# Designing a minibinder for a HAD-IIIA family hydrolase

The target, a HAD-IIIA family hydrolase from Ktedonobacter: METHYSAYFFDLGGTLLALEQDEIACSKTGKVTLLPGVRDHLLPLCGTPVFVITNQAAVALGHLSEATARGFIDQINAAVGQVITDYRICMHHPLAGCPCRKPQPGMVFDLARTHTINLAQAVLIGDTANDEQCAQLAGIGTFLWAHDFFSFC

The starting binder, 90 residues long: SFKGKYFEILEKEVEDDSARLIVRLKGIIIKITLLINRDRKEVDMELILTRKLGERNIDKLFEDLESFLKEIIPDFDKYVFRVNLKVSLQ

The predicted pose of the binder on its target:
């Protein structure tokens, strides 16, 4: 029997994209590097909703452009055959009191409302405690560590 | 007596309506200035960094800053925070 999730929610940095010194590793032109196994594990998900949720407070703080932040996700989607259905980026500074900055579940709720997702049957894949807590607060039925889902070394 | 989970406090001055911190986080020096308006429930924060921060280090920095702010502002949840960040050296 195959495990069937209603949707897949992914974190970005350290889950889909390589980090360098706790930052998304990218070239001066903004090119990013997928972590090993990401392409092979995302491609088969075509036909099931696949979402990305990410905190990018650097945008509000003035040292990352909105275009660059969106570009991180666009590059992944191009590399995985456009499997990513939709995404949300929280661009608020951390003390703004917004409902969307993880671990707050606002990005998950917005995607679930927009795409009619049964969160109790969904999975969130991430690499930090914020991701696990976000899944718990959102009522996502399954949380998986990225290194387990992607079989990182 | 305040101690950050992630950053090391190098200098700290706390006044009634202001505070100044210099902290080290992952080798990055961060100078933090707070102007506190208790009547209007507003804090203006200026952060000056020696290099840009990625999202994980922003998370760590603000987890510790939130803990510090809750210690010096008893009704923290009623305040509006304005944050300005500058990178001064590269």
């Amino acid at each position: 029997m195959e495990t069937h999730y209603s949707a897949y929610f992914f974190d970005l940095g350290g889950t889909l994209l390589a980090l360098e010194q706790d930052e998304i590793a990218c070239s001066k032109t903004g090119k990013v590097t997928l972590l090993p196994g990401v392409r092979d594990h995302l491609l088969p998900l075509c036909g099931t909703p696949v979402f990305v949720i990410t905190n990018q407070a650097a945008v509000a703080l003035g040292h990352l452009s909105e275009a660059t932040a969106r570009g991180f996700i666009d590059q992944i989607n191009a590399a995985v055959g456009q499997v990513i259905t939709d995404y949300r980026i929280c661009m608020h500074h951390p003390l703004a009191g917004c409902p969307c900055r993880k671990p707050q579940p606002g990005m998950v709720f917005d995607l679930a409302r927009t795409h009619t997702i049964n969160l109790a049957q969904a999975v969130l894949i991430g690499d930090t405690a914020n991701d696990e807590q976000c899944a718990q607060l959102a009522g996502i039925g399954t949380f998986l560590w990225a290194h387990d889902f992607f079989s990182f070394c | 007596s305040f101690k950050g989970k992630y950053f090391e406090i190098l200098e700290k001055e706390v006044e009634d309506d202001s505070a100044r911190l210099i902290v080290r986080l992952k080798g990055i020096i961060i100078k933090i200035t707070l102007l506190i308006n208790r009547d209007r429930k507003e804090v203006d924060m200026e952060l000056i960094l020696t290099r840009k921060l990625g999202e994980r280090n922003i998370d760590k920095l603000f987890e510790d800053l939130e803990s510090f702010l809750k210690e010096i502002i008893p009704d923290f949840d009623k305040y509006v925070f304005r944050v300005n960040l500058k990178v001064s050296l590269q």

The site includes the target's charged Asp22, Arg101 and Asp127, a patch running from Ala57 to His63, and a loop carrying His93, Pro94 and Leu95. The binder meets it with a helix, strands and loops. All structures and outcomes here are computed predictions, untested by experiment.

## Around Asp22 and Leu61

Binder Lys26 forms a salt bridge with target Asp22, and binder Lys52 rests against target His63. Binder Arg56 pairs with the target's Asp127, hydrogen-bonds to its Gly13 backbone and touches its Leu19, Asp22 and Thr128. Hypothetically, would K26L + K52E + R56G make binding worse or better?

Result: Worse, by prediction. Both salt bridges disappear, and binder Glu52 sits near the like-charged target Glu23. Any of these changes could contribute.

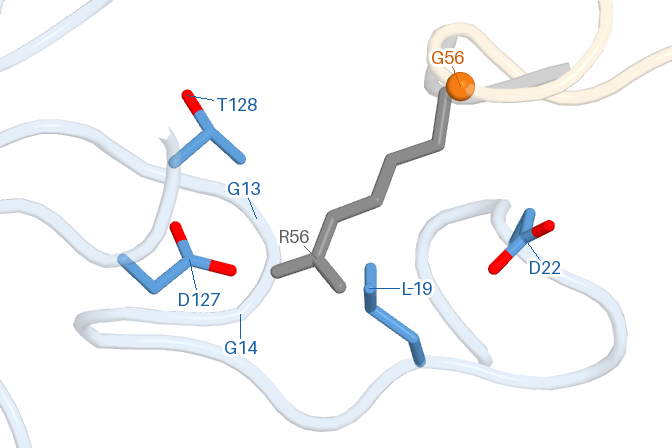
R56G near target Gly13, Asp22 and Asp127, with the old side chain gray, the new one orange and target residues blue. The close-ups each come from a single predicted structure, whose polar contacts are dashed; some don't hold up in repeat predictions, and the text doesn't count them.

Binder Glu66 lies against target Leu95. Does R56L + E66I undermine what the starting design does well?

Result: Yes, it is predicted to. Binder Ile66 keeps the Leu95 contact, but Leu56 touches only target Asp22. Leucine cannot replace arginine's charge or hydrogen bonding, a likely cost.

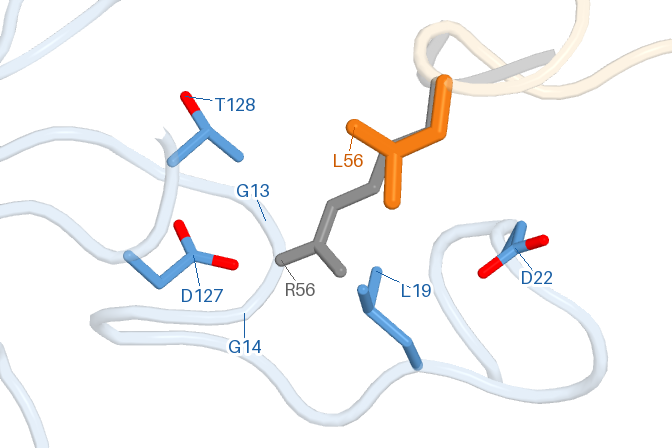
R56L near target Gly13, Asp22 and Asp127.

Binder Ile58 nestles against target Ala57, Ala58 and Leu61. Is the interaction likely to be reinforced by I58F?

Result: No, it is predicted to be undermined. Of those partners, binder Phe58 keeps only Leu61. New contacts form elsewhere, but binder Arg56 loses its bond to target Gly13, suggesting that the bulky ring shifts the helix.

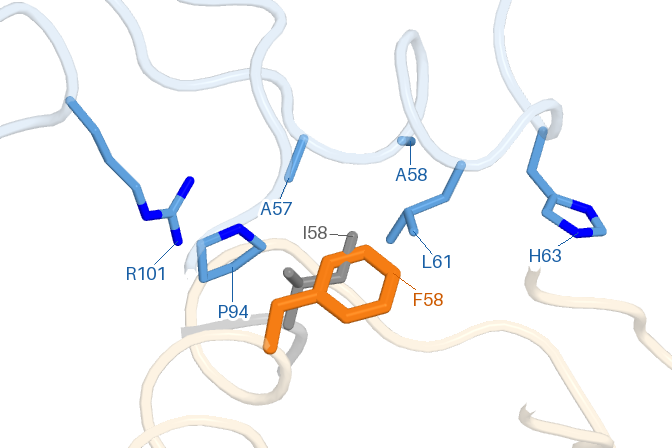
I58F near target Ala57, Ala58 and Leu61.

Binder Met45 and Phe81 both touch target Leu95, and Phe81 makes a backbone hydrogen bond with target His93. Assume M45A + R56F + F81Y is introduced, also replacing the arginine paired with target Asp127. Is binding predicted to drop?

Result: Yes, sharply. The binder can no longer be placed reliably, so contacts cannot show which substitution is responsible.

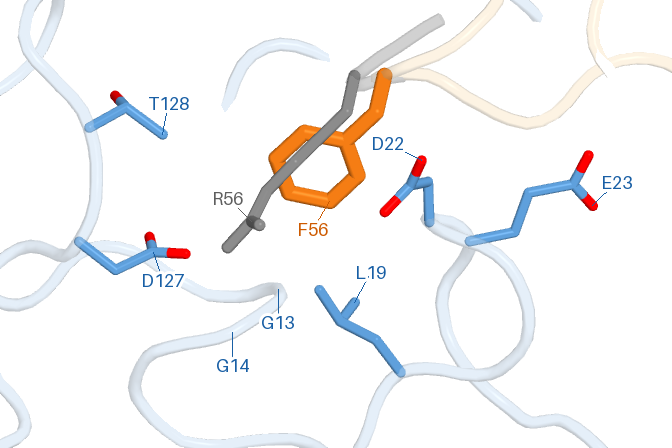
R56F near target Gly13, Asp22 and Asp127.

## The rim of the interface

Binder Lys12 and Lys78 make no lasting target contact, while Lys26 pairs with target Asp22. Would K12E + K26R + K78V make binding worse or better?

Result: Better, by prediction, and this becomes the best design so far. Binder Arg26 keeps the salt bridge, and Glu12 and Val78 stay clear of the target, so the contacts do not explain the gain.

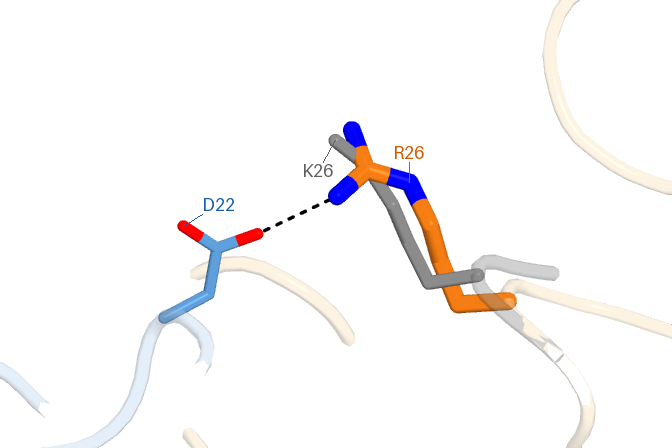
K26R beside target Asp22.

## The binder's helix and its neighbors

Binder Ile58 now also reaches target Pro94. Binder Phe76 grazes target Leu95, and binder Leu85 lies against target Leu61 and His63. Does I58M + F76H + L85F undermine the best design so far?

Result: Yes, the predicted loss is large. Binder Met58 loses target Ala58, Phe85 loses target His63, and His76 has no stable partner. Together they probably loosen a close nonpolar fit.

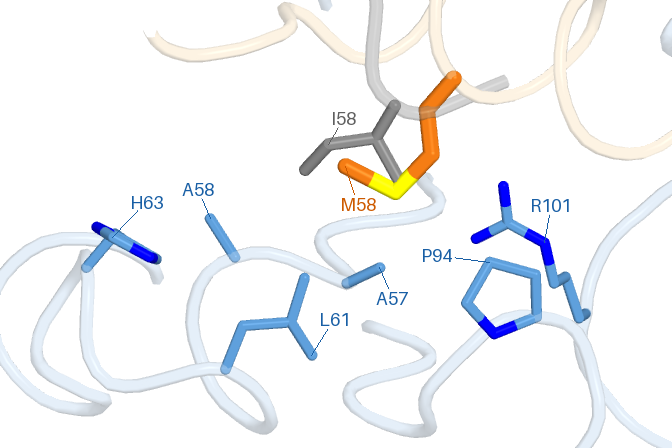
I58M near target Ala57, Ala58, Leu61 and Pro94.

Binder Glu55 touches target Asn55, Gln56 and Ala57, hydrogen-bonds to the target's Ala57 and Ala58 backbone, and pairs with its Arg101. Ile58 covers the adjoining patch. Is the interaction likely to be reinforced by E55R + I58M?

Result: No, predicted binding is far worse, with no trustworthy placement. A positive charge facing target Arg101 is a plausible cause, though Met58 also appears in the previous design.

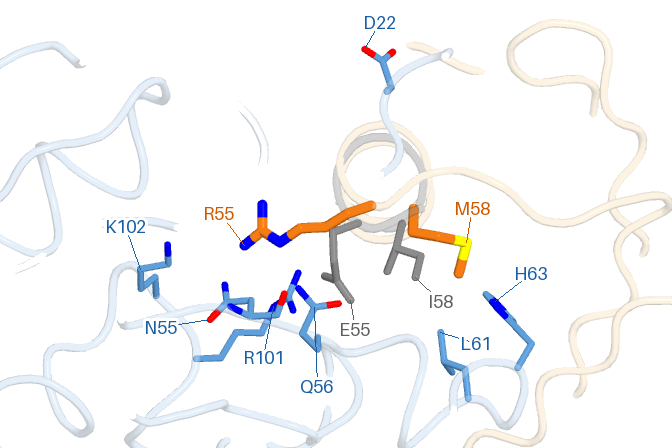
E55R + I58M laid onto the earlier design's pose, near target Asn55, Leu61 and Arg101.

Assume E55Q + R56K + L85V is introduced, changing the binder's partners for target Arg101, Asp127 and Leu61, respectively. Is binding predicted to drop?

Result: Yes, it is predicted to drop. Binder Gln55 keeps the bonds to target Ala57 and Ala58 but loses the salt bridge. Lys56, though positive, engages neither target Asp127 nor Gly13, while Val85 keeps leucine's contacts. Similar side chains seem unable to reproduce the original charge pairing.

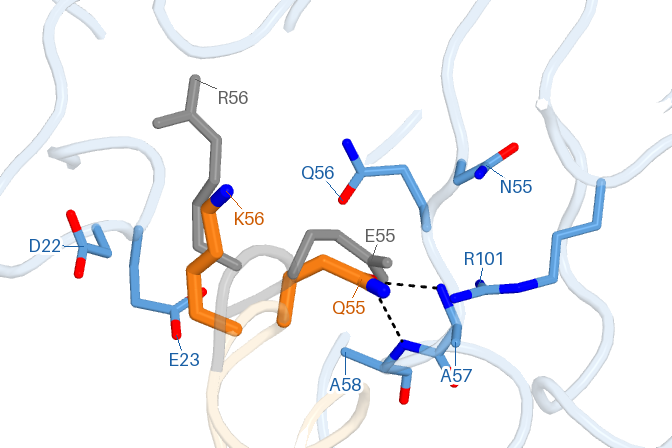
E55Q + R56K near target Asp22, Ala57, Ala58 and Arg101.

Binder Leu69 only brushes target Leu95, while Arg56 pairs with target Asp127 and Ile58 covers the patch around target Leu61. Would R56H + I58T + L69M make binding worse or better?

Result: Worse, by prediction. Binder His56 hydrogen-bonds to target Asp22 but loses Asp127 and Gly13, and binder Arg26 loses its salt bridge. The smaller, polar Thr58 touches only target Pro94. Met69 gains a firmer contact with target Leu95, apparently too little to compensate.

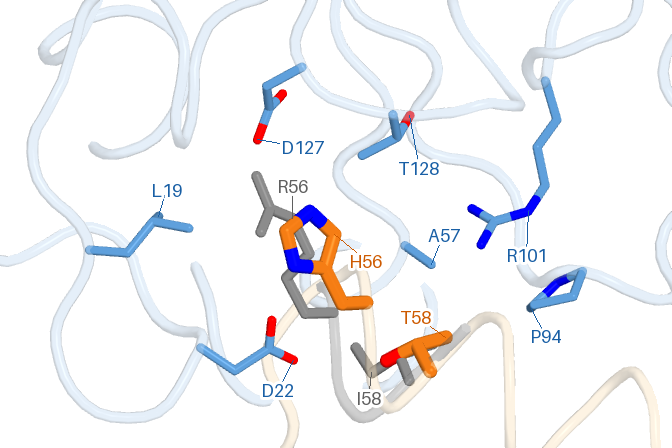
R56H + I58T near target Asp22, Pro94 and Asp127.

## The His93 loop and His63

Binder Phe62 lies against target Leu61, Pro94 and Leu95, while binder Tyr79 has no lasting contact. Does F62M + Y79H undermine the best design so far?

Result: No, it is predicted to build on it, and both substitutions carry forward. Binder Met62 keeps Pro94 and Leu95. His79 meets target Gly97, Val78 reaches target Leu95 and Gly97, and Val83 replaces Phe81 as the backbone partner of target His93. This rearrangement may outweigh the loss of binder Met45 and Phe81 from Leu95.

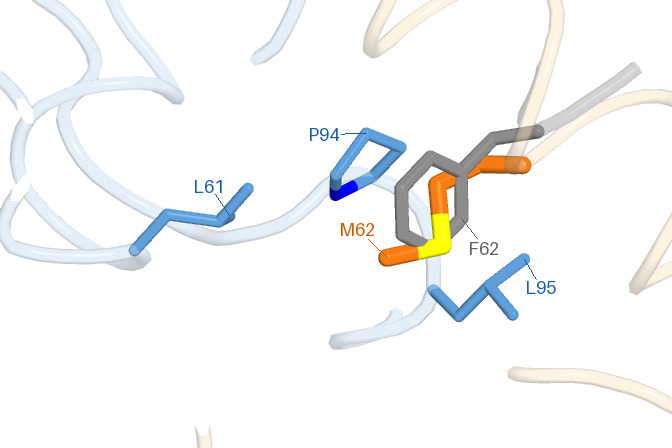
F62M near target Leu61, Pro94 and Leu95.

Binder Leu49 and Arg51 each just graze target His63. Is the interaction likely to be reinforced by L49F + R51I?

Result: No, it is predicted to be severely undermined, and the binder's position becomes uncertain. Such light contacts do not explain this; the substitutions may disturb the binder's own strand and loop.

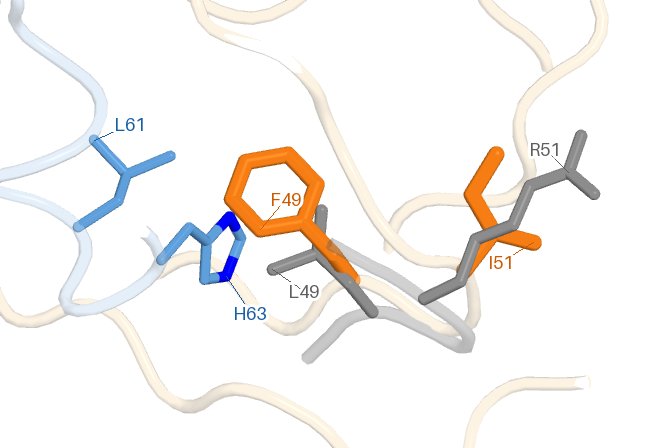
L49F + R51I laid onto the earlier design's pose, near target Leu61 and His63.

Binder Val83 touches target His93 and Leu95, besides making its backbone hydrogen bond. Assume V83E is introduced. Is binding predicted to drop?

Result: Yes, steeply, and no dependable complex emerges. Glutamate probably puts a charge where a nonpolar side chain fits, and it suits a strand less well than valine.

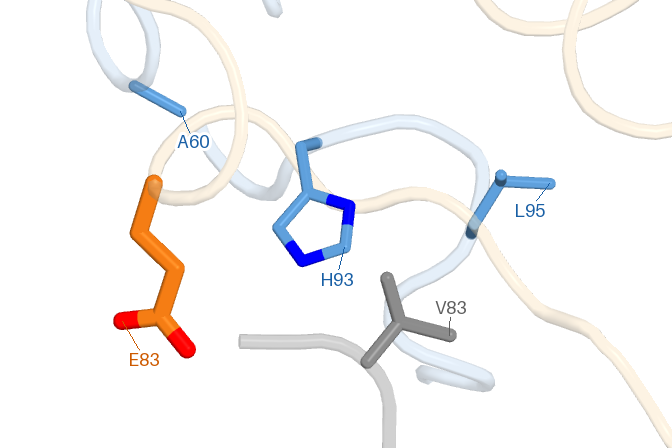
V83E laid onto the earlier design's pose, near target Ala60, His93 and Leu95.

Binder Met62 rests on target Pro94 and Leu95. Would M62F, restoring the original residue, make binding worse or better?

Result: Better, by prediction, giving a new best design so far. Phe62 has the same partners, and binder Glu55 gains a backbone hydrogen bond with target Asp22. The rigid ring may fit more snugly. The reversal also points to Y79H as the source of the earlier gain.

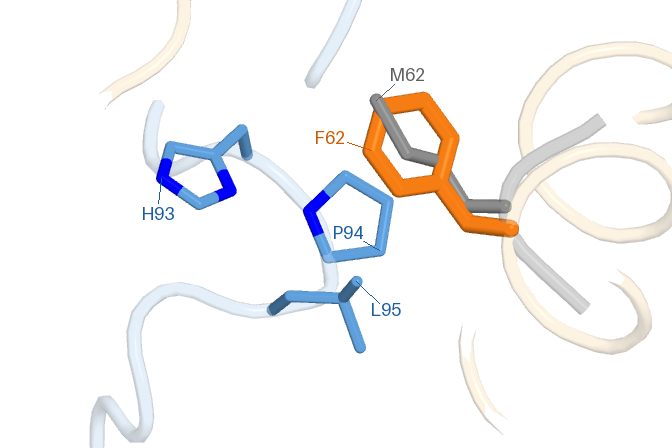
M62F near target His93, Pro94 and Leu95.

## Arg101 and Asp22

Binder Glu55 and Asp59 both pair with target Arg101, and binder Arg56 with target Asp127. Does E55F + R56A + D59E undermine the best design so far?

Result: Yes, it is predicted to. Binder Glu59 keeps its salt bridge, but Phe55 touches only target Asn55, and Ala56 only target Asp22. The lost polar network is the likely reason.

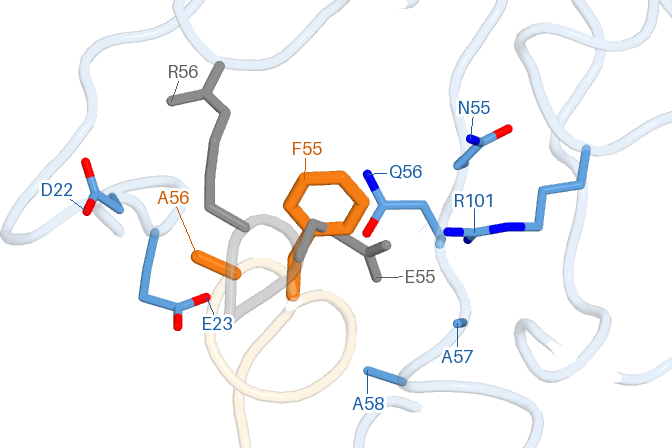
E55F + R56A near target Asp22, Asn55 and Arg101.

Binder Arg26 forms a salt bridge with target Asp22. Is the interaction likely to be reinforced by R26H?

Result: No, it is predicted to stay much as it is, and Arg26 is retained. Binder His26 makes no stable target contact, which suggests that this salt bridge contributes little.

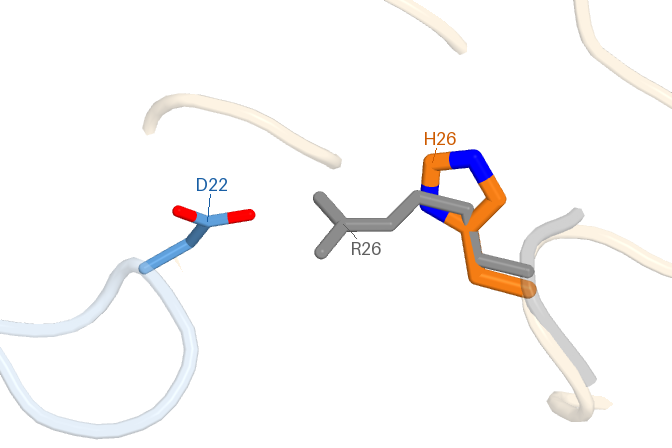
R26H beside target Asp22.

Binder Glu55 links target Arg101 with the stretch from Asn55 to Ala58 and with the Asp22 backbone. Assume E55M alone is introduced. Is binding predicted to drop?

Result: Yes, it is predicted to drop. Binder Met55 keeps only the backbone bond to Asp22. This single substitution supports the inference that the glutamate side chain itself matters.

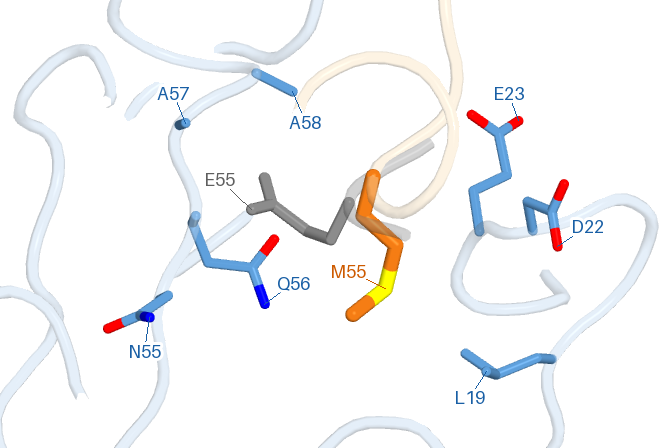
E55M near target Asp22, Asn55, Ala57 and Ala58.

## What this target wants

The best design overall carries K12E + K26R + K78V + Y79H. It is predicted to bind far better than the start, with a confidently modelled interface.

Its sequence: SFKGKYFEILEEEVEDDSARLIVRLRGIIIKITLLINRDRKEVDMELILTRKLGERNIDKLFEDLESFLKEIIPDFDVHVFRVNLKVSLQ

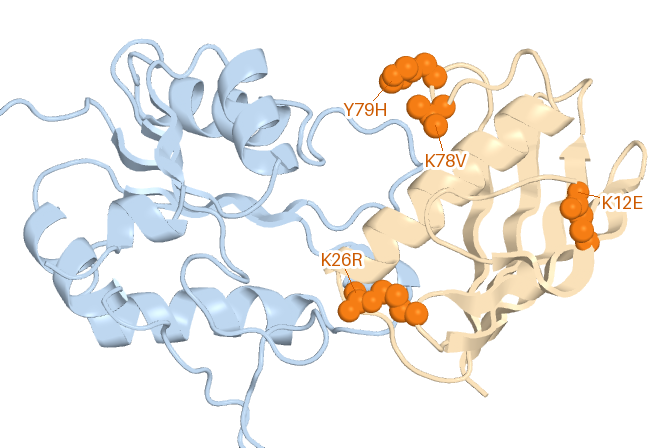
The final complex, with the target pale blue, the binder pale orange and side chains that differ from the start as orange spheres.

The predictions favor a binder helix with glutamate at 55, pairing with target Arg101 and bonding to the target backbone at Ala57 and Ala58. They favor arginine at binder position 56, reaching target Asp127 and Gly13, although it is never replaced alone. An acidic residue at binder position 59 also pairs with Arg101.

Beside this polar core, they favor closely fitted nonpolar binder residues: Ile58 against target Ala57, Ala58 and Leu61, Phe62 against target Pro94 and Leu95, and Val83 against target His93 and Leu95. Histidine is preferred to tyrosine at binder position 79, beside target Gly97, while the salt bridge from position 26 appears dispensable.

On the binder, the predictions argue against removing or reversing the charge at 55, replacing Arg56, putting phenylalanine at 58 or glutamate at 83, and combining L49F + R51I.